# Antibody mutations at an acidic site on HypA

A lone arginine stands among the acidic and nonpolar residues of a site formed mostly by β-strands on the bacterial hydrogenase nickel incorporation protein HypA. The binder is an antibody Fv. All structures and binding effects described here are calculated, and none is measured.

Target: MHEGHLTKTLSDVITREFASTGAKRLKSVTLALGEASGIEPESVRFYLAQFLKDPAMKDTEVIIERLDGTGVEVVSIETE

Starting Fv: VH: QVQLQESGPGLVAPSQSLSITCTVSGFDLIYYRLNWVRQPPGKGLEWLGMIFVDGSTSYNSALKSRLSISKDNSKSQVFLKMNSLHTDDTARYYCARGPNRYTLYWGQGTTLTVSS VL: DIVLTQSPASLSASVGETVTITCRASGNINGRLAWYQQKQGKSPQLLVYSATNLYDGVPSRFSGSGSGTQYSLKINSLQPEDFGSYYCQHYTRTGSTFGGGTKLEIK

Computed backbone of the complex, before any changes:
């Protein structure tokens, strides 16, 4: 539930950033996950796969970096 | 428990190359970036560069032409290479990981002396 | 590239005094600044991040302040264990730089 809501927010940011590029495909996204966020990398991958089903995004590589604190953010995207 | 340990050659002649290994434990290099920092005897800290989780790198612009950072995630090792050594490269070399972009976890450092 | 200028380079003070160390950036760094303490023969230890946030377990006699290009570390009521070297660091997503350091010695 908390992870699902947060991952939906990340998905919206990713989708908005990708749309702004005009590119054909989203190749990868890099996320920063705070160690105190209570969110595990595999849970984020699972929920993002549920939200990123558009053909341009469905095979996107999710790269995860851990940080201190509670923050969760989209660091960058890579398109092609 | 997060630990970082540097190992290197100790003494190297001028014009030769340095290779230092940082071996990490208590965390996975697929999730954390790593920094290299050095400190000449009696002098301040100098950031050398970092390697990101995806293997890409960023370097101190003054040293970029001589530096190379790489890693082996499966061995939990990060490597620093520096070419064309000068006596001014004499320093203690640290690898360091932050919980964030600043650094919290430091190795003990390894001393490099560049001398004929 | 941002250059950090720390002052003073060295400082002598007595136990119980209050000292202030400054770090000036060559451009606006928007509070992305950390302070470290290094005792002789040891690795640096984080004191302050984001210019003003005290790291967990750091004594409350330490405080960071500043904005824009001007930053300070203040140590109230200096204790014997506070002697050593202090460094500011500007950090970004892709890199960092350190100030030149301040050596704090017992008078």
């Amino acid at each position: 539930m908390h992870e699902g809501h947060l991952t939906k927010t990340l998905s919206d940011v990713i989708t908005r950033e990708f749309a702004s590029t005009g590119a054909k495909r989203l190749k990868s996204v890099t996320l920063a996950l705070g160690e105190a966020s209570g969110i595990e990398p595999e849970s984020v991958r699972f929920y993002l796969a549920q939200f990123l089903k558009d053909p341009a995004m469905k095979d996107t590589e999710v790269i995860i970096e851990r940080l201190d604190g509670t923050g969760v953010e989209v660091v960058s995207i890579e398109t092609e | 428990q997060v630990q970082l340990q540097e190992s290197g050659p100790g003494l190297v002649a001028p014009s030769q190359s340095l290779s230092i290994t940082c071996t990490v434990s208590g965390f996975d290099l697929i999730y954390y970036r790593l920094n290299w920092v050095r400190q000449p005897p009696g002098k301040g800290l100098e950031w050398l560069g970092m390697i990101f989780v995806d293997g890409s790198t960023s370097y101190n612009s003054a040293l970029k032409s001589r530096l190379s950072i790489s890693k082996d995630n499966s061995k939990s090792q990060v490597f620093l290479k520096m070419n064309s050594l000068h006596t001014d490269d004499t320093a203690r070399y640290y690898c360091a990981r932050g919980p964030n972009r600043y650094t919290l976890y430091w190795g003990q450092g390894t001393t490099l002396t560049v001398s004929s | 590239d941002i250059v950090l200028t720390q002052s003073p380079a060295s400082l002598s003070a007595s136990v119980g005094e209050t000292v202030t160390i400054t770090c000036r950036a060559s451009g606006n760094i928007n509070g992305r600044l950390a302070w470290y303490q290094q005792k002789q023969g040891k690795s640096p230890q984080l004191l302050v991040y984001s210019a003003t946030n005290l790291y967990d377990g750091v004594p409350s006699r330490f405080s960071g302040s500043g904005s824009g290009t001007q930053y300070s570390l203040k140590i109230n009521s200096l204790q014997p264990e506070d002697f050593g070297s202090y460094y500011c660091q500007h950090y970004t997503r892709t890199g960092s730089t350190f100030g030149g350091g301040t050596k704090l010695e017992i008078k």

Heavy- and light-chain residues carry the prefixes H: and L:, and unprefixed residues belong to HypA. Numbering is sequential along each chain.

In the starting model, H:Y31 of CDR-H1 rests against P41, I64 and R66, and its backbone hydrogen-bonds to that of R66. H:Y32 lies against R66 and hydrogen-bonds to E35. H:R33, H:R97 and H:R101 form salt bridges with E65, E35 and E73, respectively, while H:P99, H:N100 and H:Y102 of CDR-H3 gather around D68. Each mutant is made from, and compared with, the running best, initially this design.

## Mutant 1

H:Y31H/H:V53A is predicted to bind worse. Histidine offers less surface to P41, I64 and R66 than tyrosine, and alanine shortens the CDR-H2 side chain that touches E65. Reduced packing is a plausible cause, but the mutant has no reliable pose in which to check it.

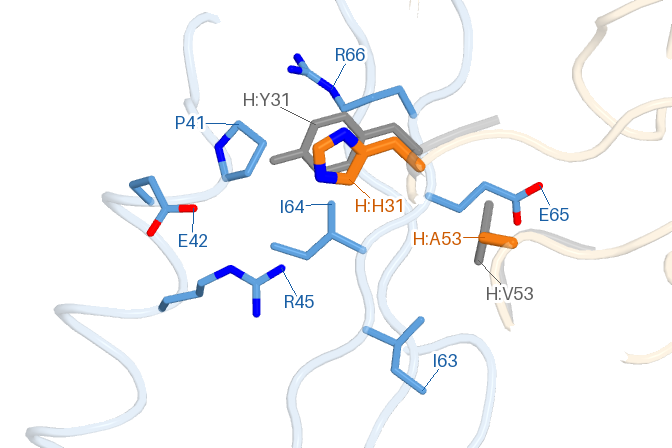
H:Y31H/H:V53A overlaid on the earlier pose near P41, I64, E65 and R66, with old side chains gray, new ones orange and target residues blue. Only one of the repeated predictions is pictured each time, with dashes for its possible hydrogen bonds; the text goes by what most predictions agree on, which may be fewer bonds.

## Mutant 2

H:Y32K/H:R33S is disfavored by the calculation. Lysine replaces the ring lying against R66 with a like charge, and serine cannot reproduce the salt bridge to E65. The binding geometry becomes uncertain, and either mutation could be responsible.

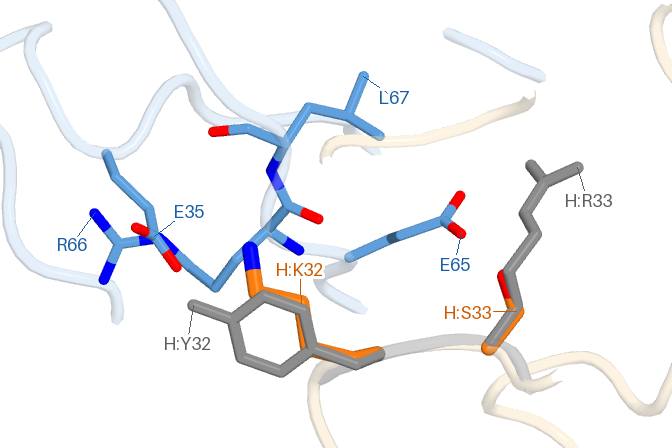
H:Y32K/H:R33S overlaid on the earlier pose beside E35, E65 and R66.

## Mutant 3

H:R33N/L:R93F gives a predicted loss. Asparagine lacks the length and charge that pair H:R33 with E65, whereas L:R93 in CDR-L3 only grazes V75. The heavy-chain change is the likelier cause, although no dependable complex emerges.

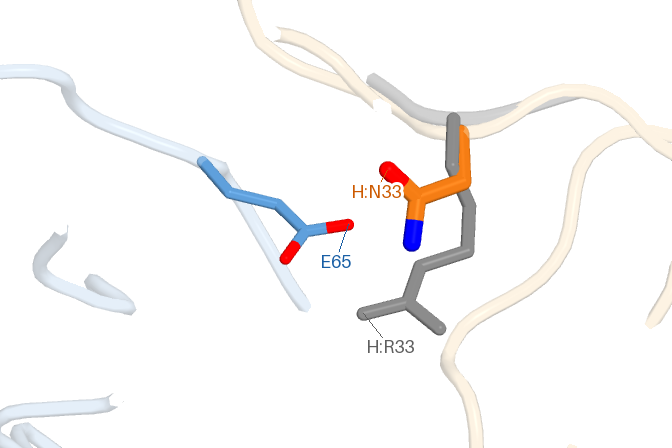
H:R33N overlaid on the earlier pose beside E65.

## Mutant 4

For H:I30N/H:R101Y, predicted affinity is lower. H:I30 makes only marginal contact with I64, but tyrosine at H:101 removes the charge that pairs with E73. The new contacts cannot be assigned with confidence.

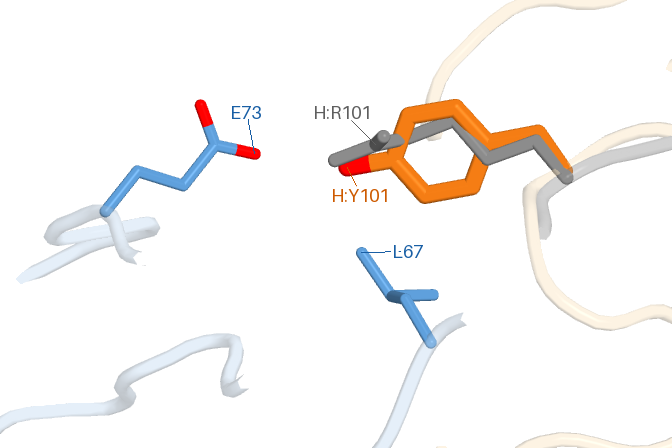
H:R101Y overlaid on the earlier pose near L67 and E73.

## Mutant 5

The predicted effect of H:R33P/H:Y102G is negative. The side chains that bond to E65 and D68 are both removed, and the model finds no trustworthy pose. Proline and glycine may also disturb the loops by restricting and loosening the backbone, respectively.

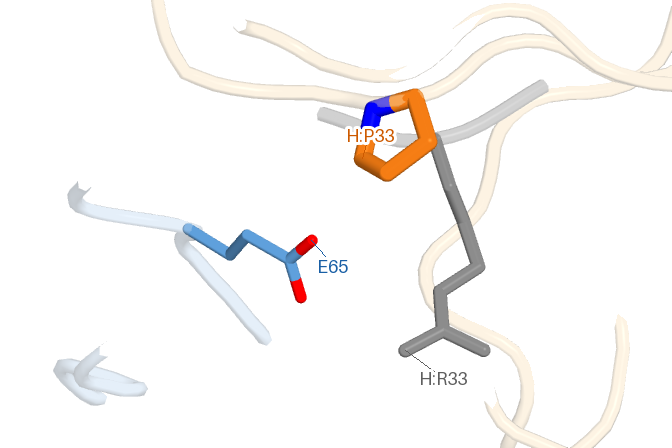
H:R33P with target residue E65.

## Mutant 6

H:Y31W/H:Y32E is predicted to bind worse. Tryptophan may be too bulky for the space beside P41 and I64, and glutamate puts a negative charge where tyrosine hydrogen-bonds to the acidic E35. Without a convincing pose, both explanations remain tentative.

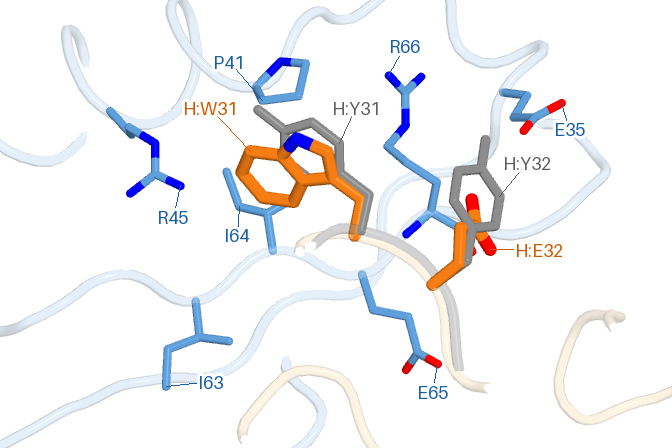
H:Y31W/H:Y32E overlaid on the earlier pose near E35, P41, I64 and R66.

## Mutant 7

The calculation disfavors H:R101H/L:R93W. Histidine, short and mostly neutral, is a poor substitute in the salt bridge with E73, and tryptophan adds bulk near V75. The Fv cannot be placed reliably, but the loss of positive charge against an acidic surface may contribute.

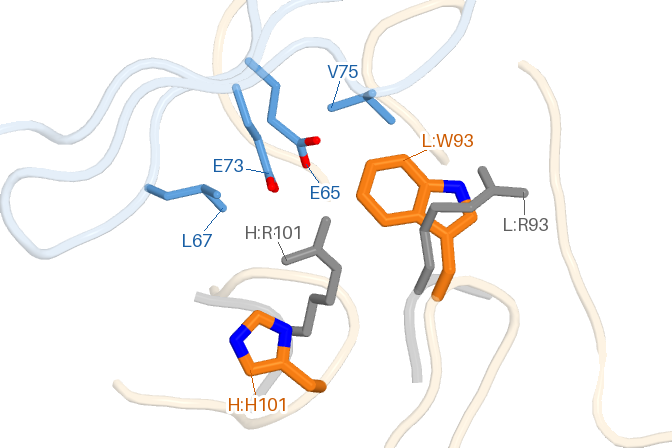
H:R101H/L:R93W overlaid on the earlier pose near E73 and V75.

## Mutant 8

H:Y32K/H:R33K/H:Y102V also yields a predicted loss. H:K33 keeps a positive charge for E65, but the tyrosines that hydrogen-bond to E35 and D68 are gone. The pose is unresolved, and the combination cannot show whether lysine alone could replace H:R33.

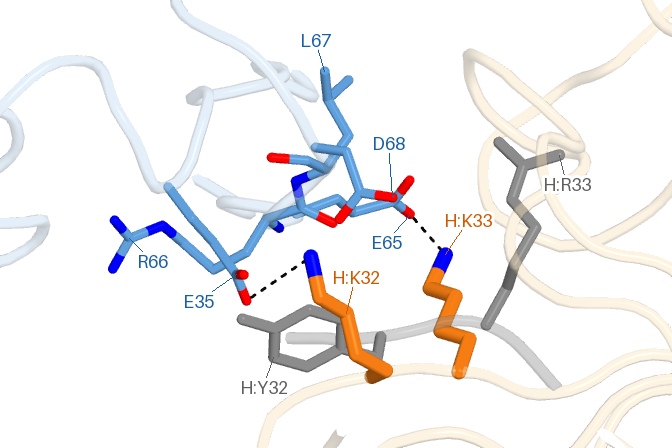
H:Y32K/H:R33K with E35, E65, R66 and D68.

## Mutant 9

H:S56K/H:Y102K is predicted to bind better and becomes the running best. In CDR-H2, H:S56 has no steady partner, whereas the longer, charged H:K56 forms a salt bridge with E78. H:K102 exchanges the tyrosine's hydrogen bond to D68 for one involving backbone.

H:P99 loses its contacts with D68, and H:R101 leaves E73, now hydrogen-bonding to the D68 backbone. The added positive charge presumably outweighs these losses, although neither lysine is tested alone.

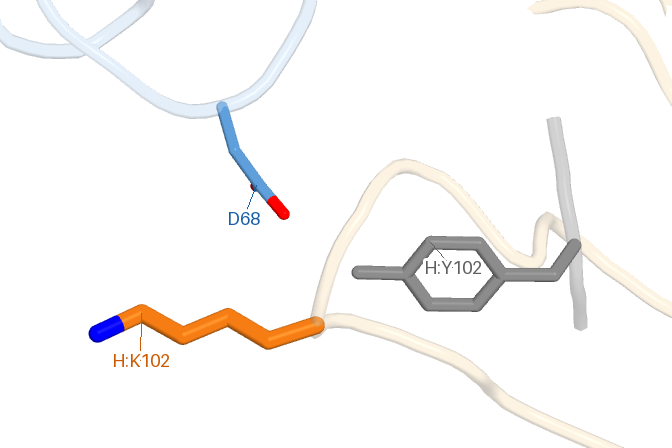
H:Y102K beside D68, with the old binder overlaid on the new pose.

## Mutant 10

With H:P99Q/L:R93L, predicted affinity is lower. H:Q99 reaches L67 from a position that had lost steady contact, and L:L93 extends the arginine's packing on V75 to S76. The pose shifts, and H:N100 gains a hydrogen bond to E73 while H:K102 loses its bond to D68. The added contacts evidently do not compensate, perhaps because a positive charge is also removed.

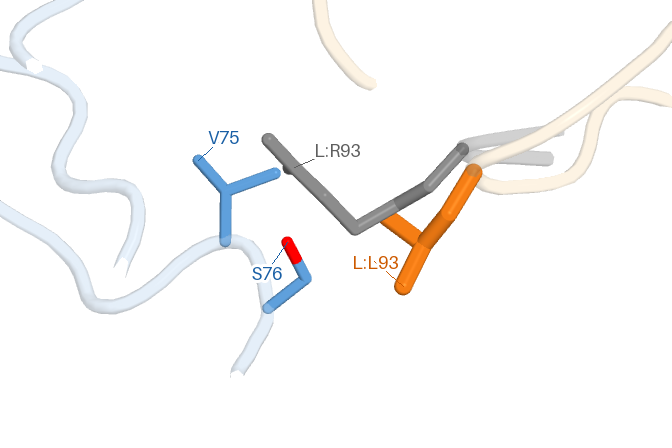
L:R93L beside V75 and S76, with the old binder overlaid on the new pose.

## Mutant 11

H:Y31R/H:Y32F/H:R101H produces a large predicted loss. Arginine replaces an aromatic ring next to the like-charged R66, phenylalanine lacks the hydroxyl for E35, and histidine may not reach the D68 backbone. No credible pose remains, and the three effects cannot be separated.

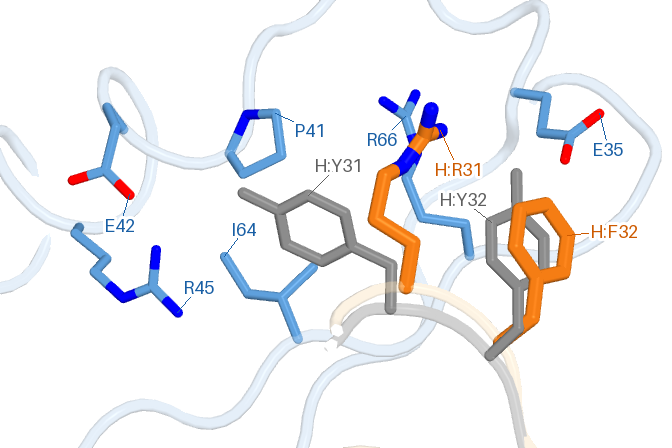
H:Y31R/H:Y32F overlaid on the earlier pose near E35, P41, I64 and R66.

## Mutant 12

H:I30T/H:P99Q/H:N100I is favored by the calculation and is carried forward. H:T30, like isoleucine, only brushes I64. H:Q99 packs against L67 and hydrogen-bonds to the D68 backbone. Whereas H:N100 lies against L67 and D68, H:I100 covers L67, E73 and V75, a partly nonpolar patch suited to its branched hydrocarbon side chain.

In the shifted pose, H:R97 pairs with D68 and H:R101 regains E73, while H:K102 releases D68 and L:R93 leaves V75. H:P99Q also occurs in mutant 10, so its value appears to depend on the accompanying mutations.

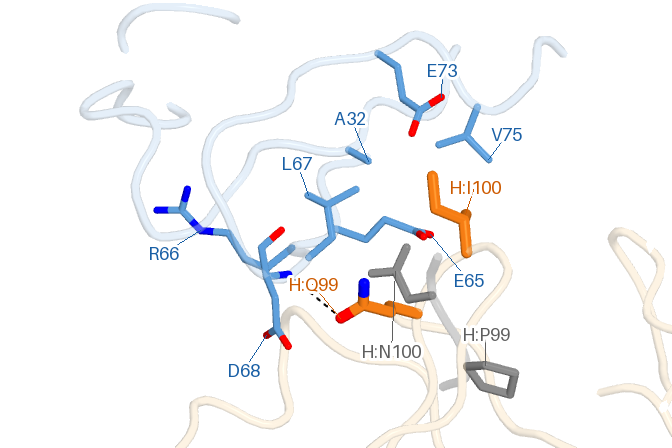
H:P99Q/H:N100I near L67, D68, E73 and V75, with the old binder overlaid on the new pose.

## Mutant 13

The predicted effect of H:L34V/H:R97K is positive, making this the running best. Neither residue at H:34 has steady target contact, and H:K97 gives up the arginine's salt bridge to D68. H:K102 takes over that pairing, and H:Q99 adds a hydrogen bond to D68. The benefit may therefore be indirect, through a rearrangement of CDR-H3 around the aspartate.

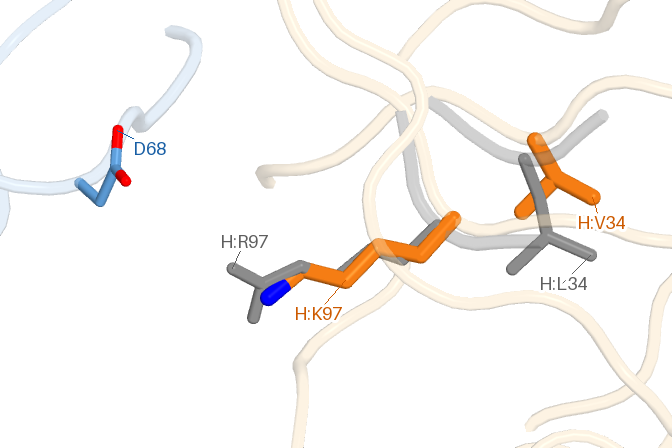
H:L34V/H:R97K with target residue D68.

## Mutant 14

H:Y32F/H:R33E is predicted to bind much worse. The hydroxyl that bonds to E35 is removed, and the partner of E65 becomes a like charge. Repulsion is a reasonable inference, although the model settles on no clear arrangement.

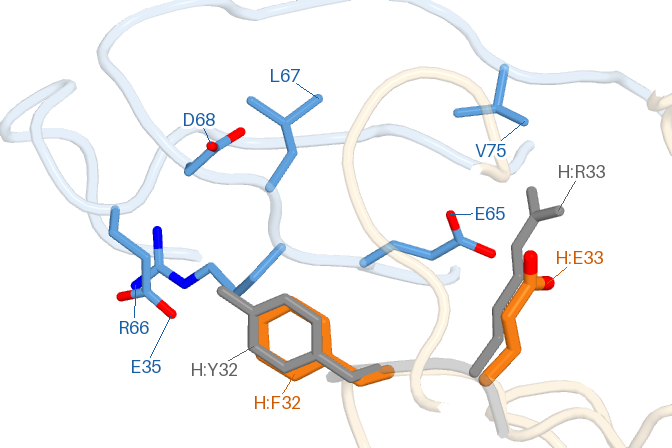
H:Y32F/H:R33E overlaid on the earlier pose near E35, E65 and R66.

## Mutant 15

For H:R33T/H:F52I, predicted affinity is far lower. Neither new residue holds a target contact, so the H:R33 salt bridge and the light touch of H:F52 on E65 both disappear. L:R93 pairs with E65 instead, but H:I100 leaves L67 and E73, and H:K102 loses D68. Supplying the charge from another loop apparently does not preserve the rest of the interface.

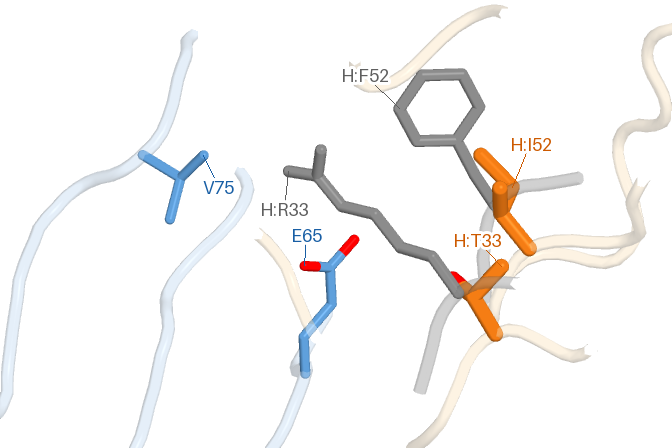
H:R33T/H:F52I with E65 and V75.

## Mutant 16

H:G98S/L:L33F/L:T92D gives a predicted gain and is retained. None of these positions has steady target contact before or after mutation, and the only addition is packing of L:R93 on S76. The contacts do not readily explain the result, which may reflect changes in loop conformation.

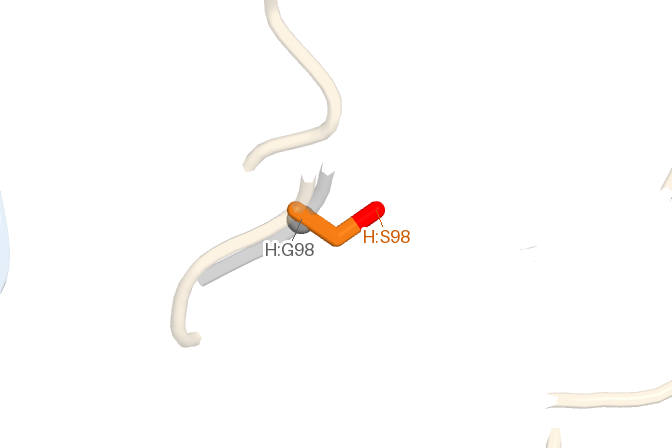
H:G98S, with no target residue close enough to be drawn.

## Final design and preferences of the site

The best design accumulates the mutations of mutants 9, 12, 13 and 16. It is predicted to bind far better than the starting Fv, with a confidently modelled interface.

Final Fv: VH: QVQLQESGPGLVAPSQSLSITCTVSGFDLTYYRVNWVRQPPGKGLEWLGMIFVDGKTSYNSALKSRLSISKDNSKSQVFLKMNSLHTDDTARYYCAKSQIRKTLYWGQGTTLTVSS VL: DIVLTQSPASLSASVGETVTITCRASGNINGRFAWYQQKQGKSPQLLVYSATNLYDGVPSRFSGSGSGTQYSLKINSLQPEDFGSYYCQHYDRTGSTFGGGTKLEIK

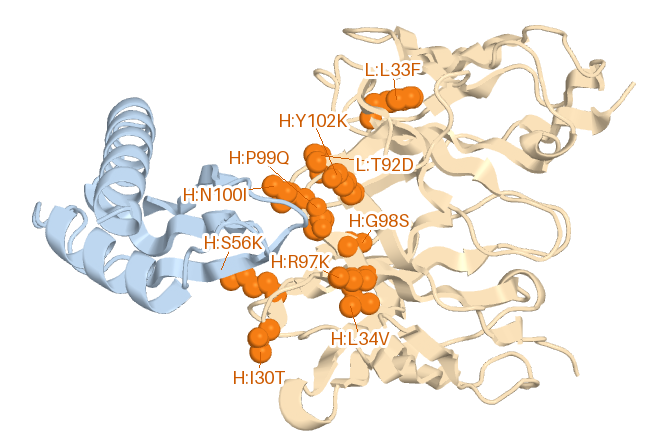
The final complex, with HypA pale blue, the Fv pale orange and side chains that differ from the start shown as orange spheres.

The predictions favor a conserved CDR-H1 core: tyrosine at H:31 against P41, I64 and R66, with backbone pairing to R66; tyrosine at H:32 to hydrogen-bond with E35; and arginine at H:33 for E65. Every mutant that alters these positions is disfavored, although each carries more than one mutation.

Around this core, the calculations favor long, positive side chains facing carboxylates: H:K56 with E78, H:R101 with E73 and H:K102 with D68. H:Q99 supplies hydrogen bonds to D68 and packing on L67, while the nonpolar H:I100 rests on V75. Further packing comes from H:V53 on E65, H:D54 on I63 and L:R93 on S76.

The changes to avoid, on these predictions, are replacing the CDR-H1 tyrosines, placing acidic residues opposite E35 or E65, and exchanging H:R33, H:R101 or L:R93 for neutral side chains.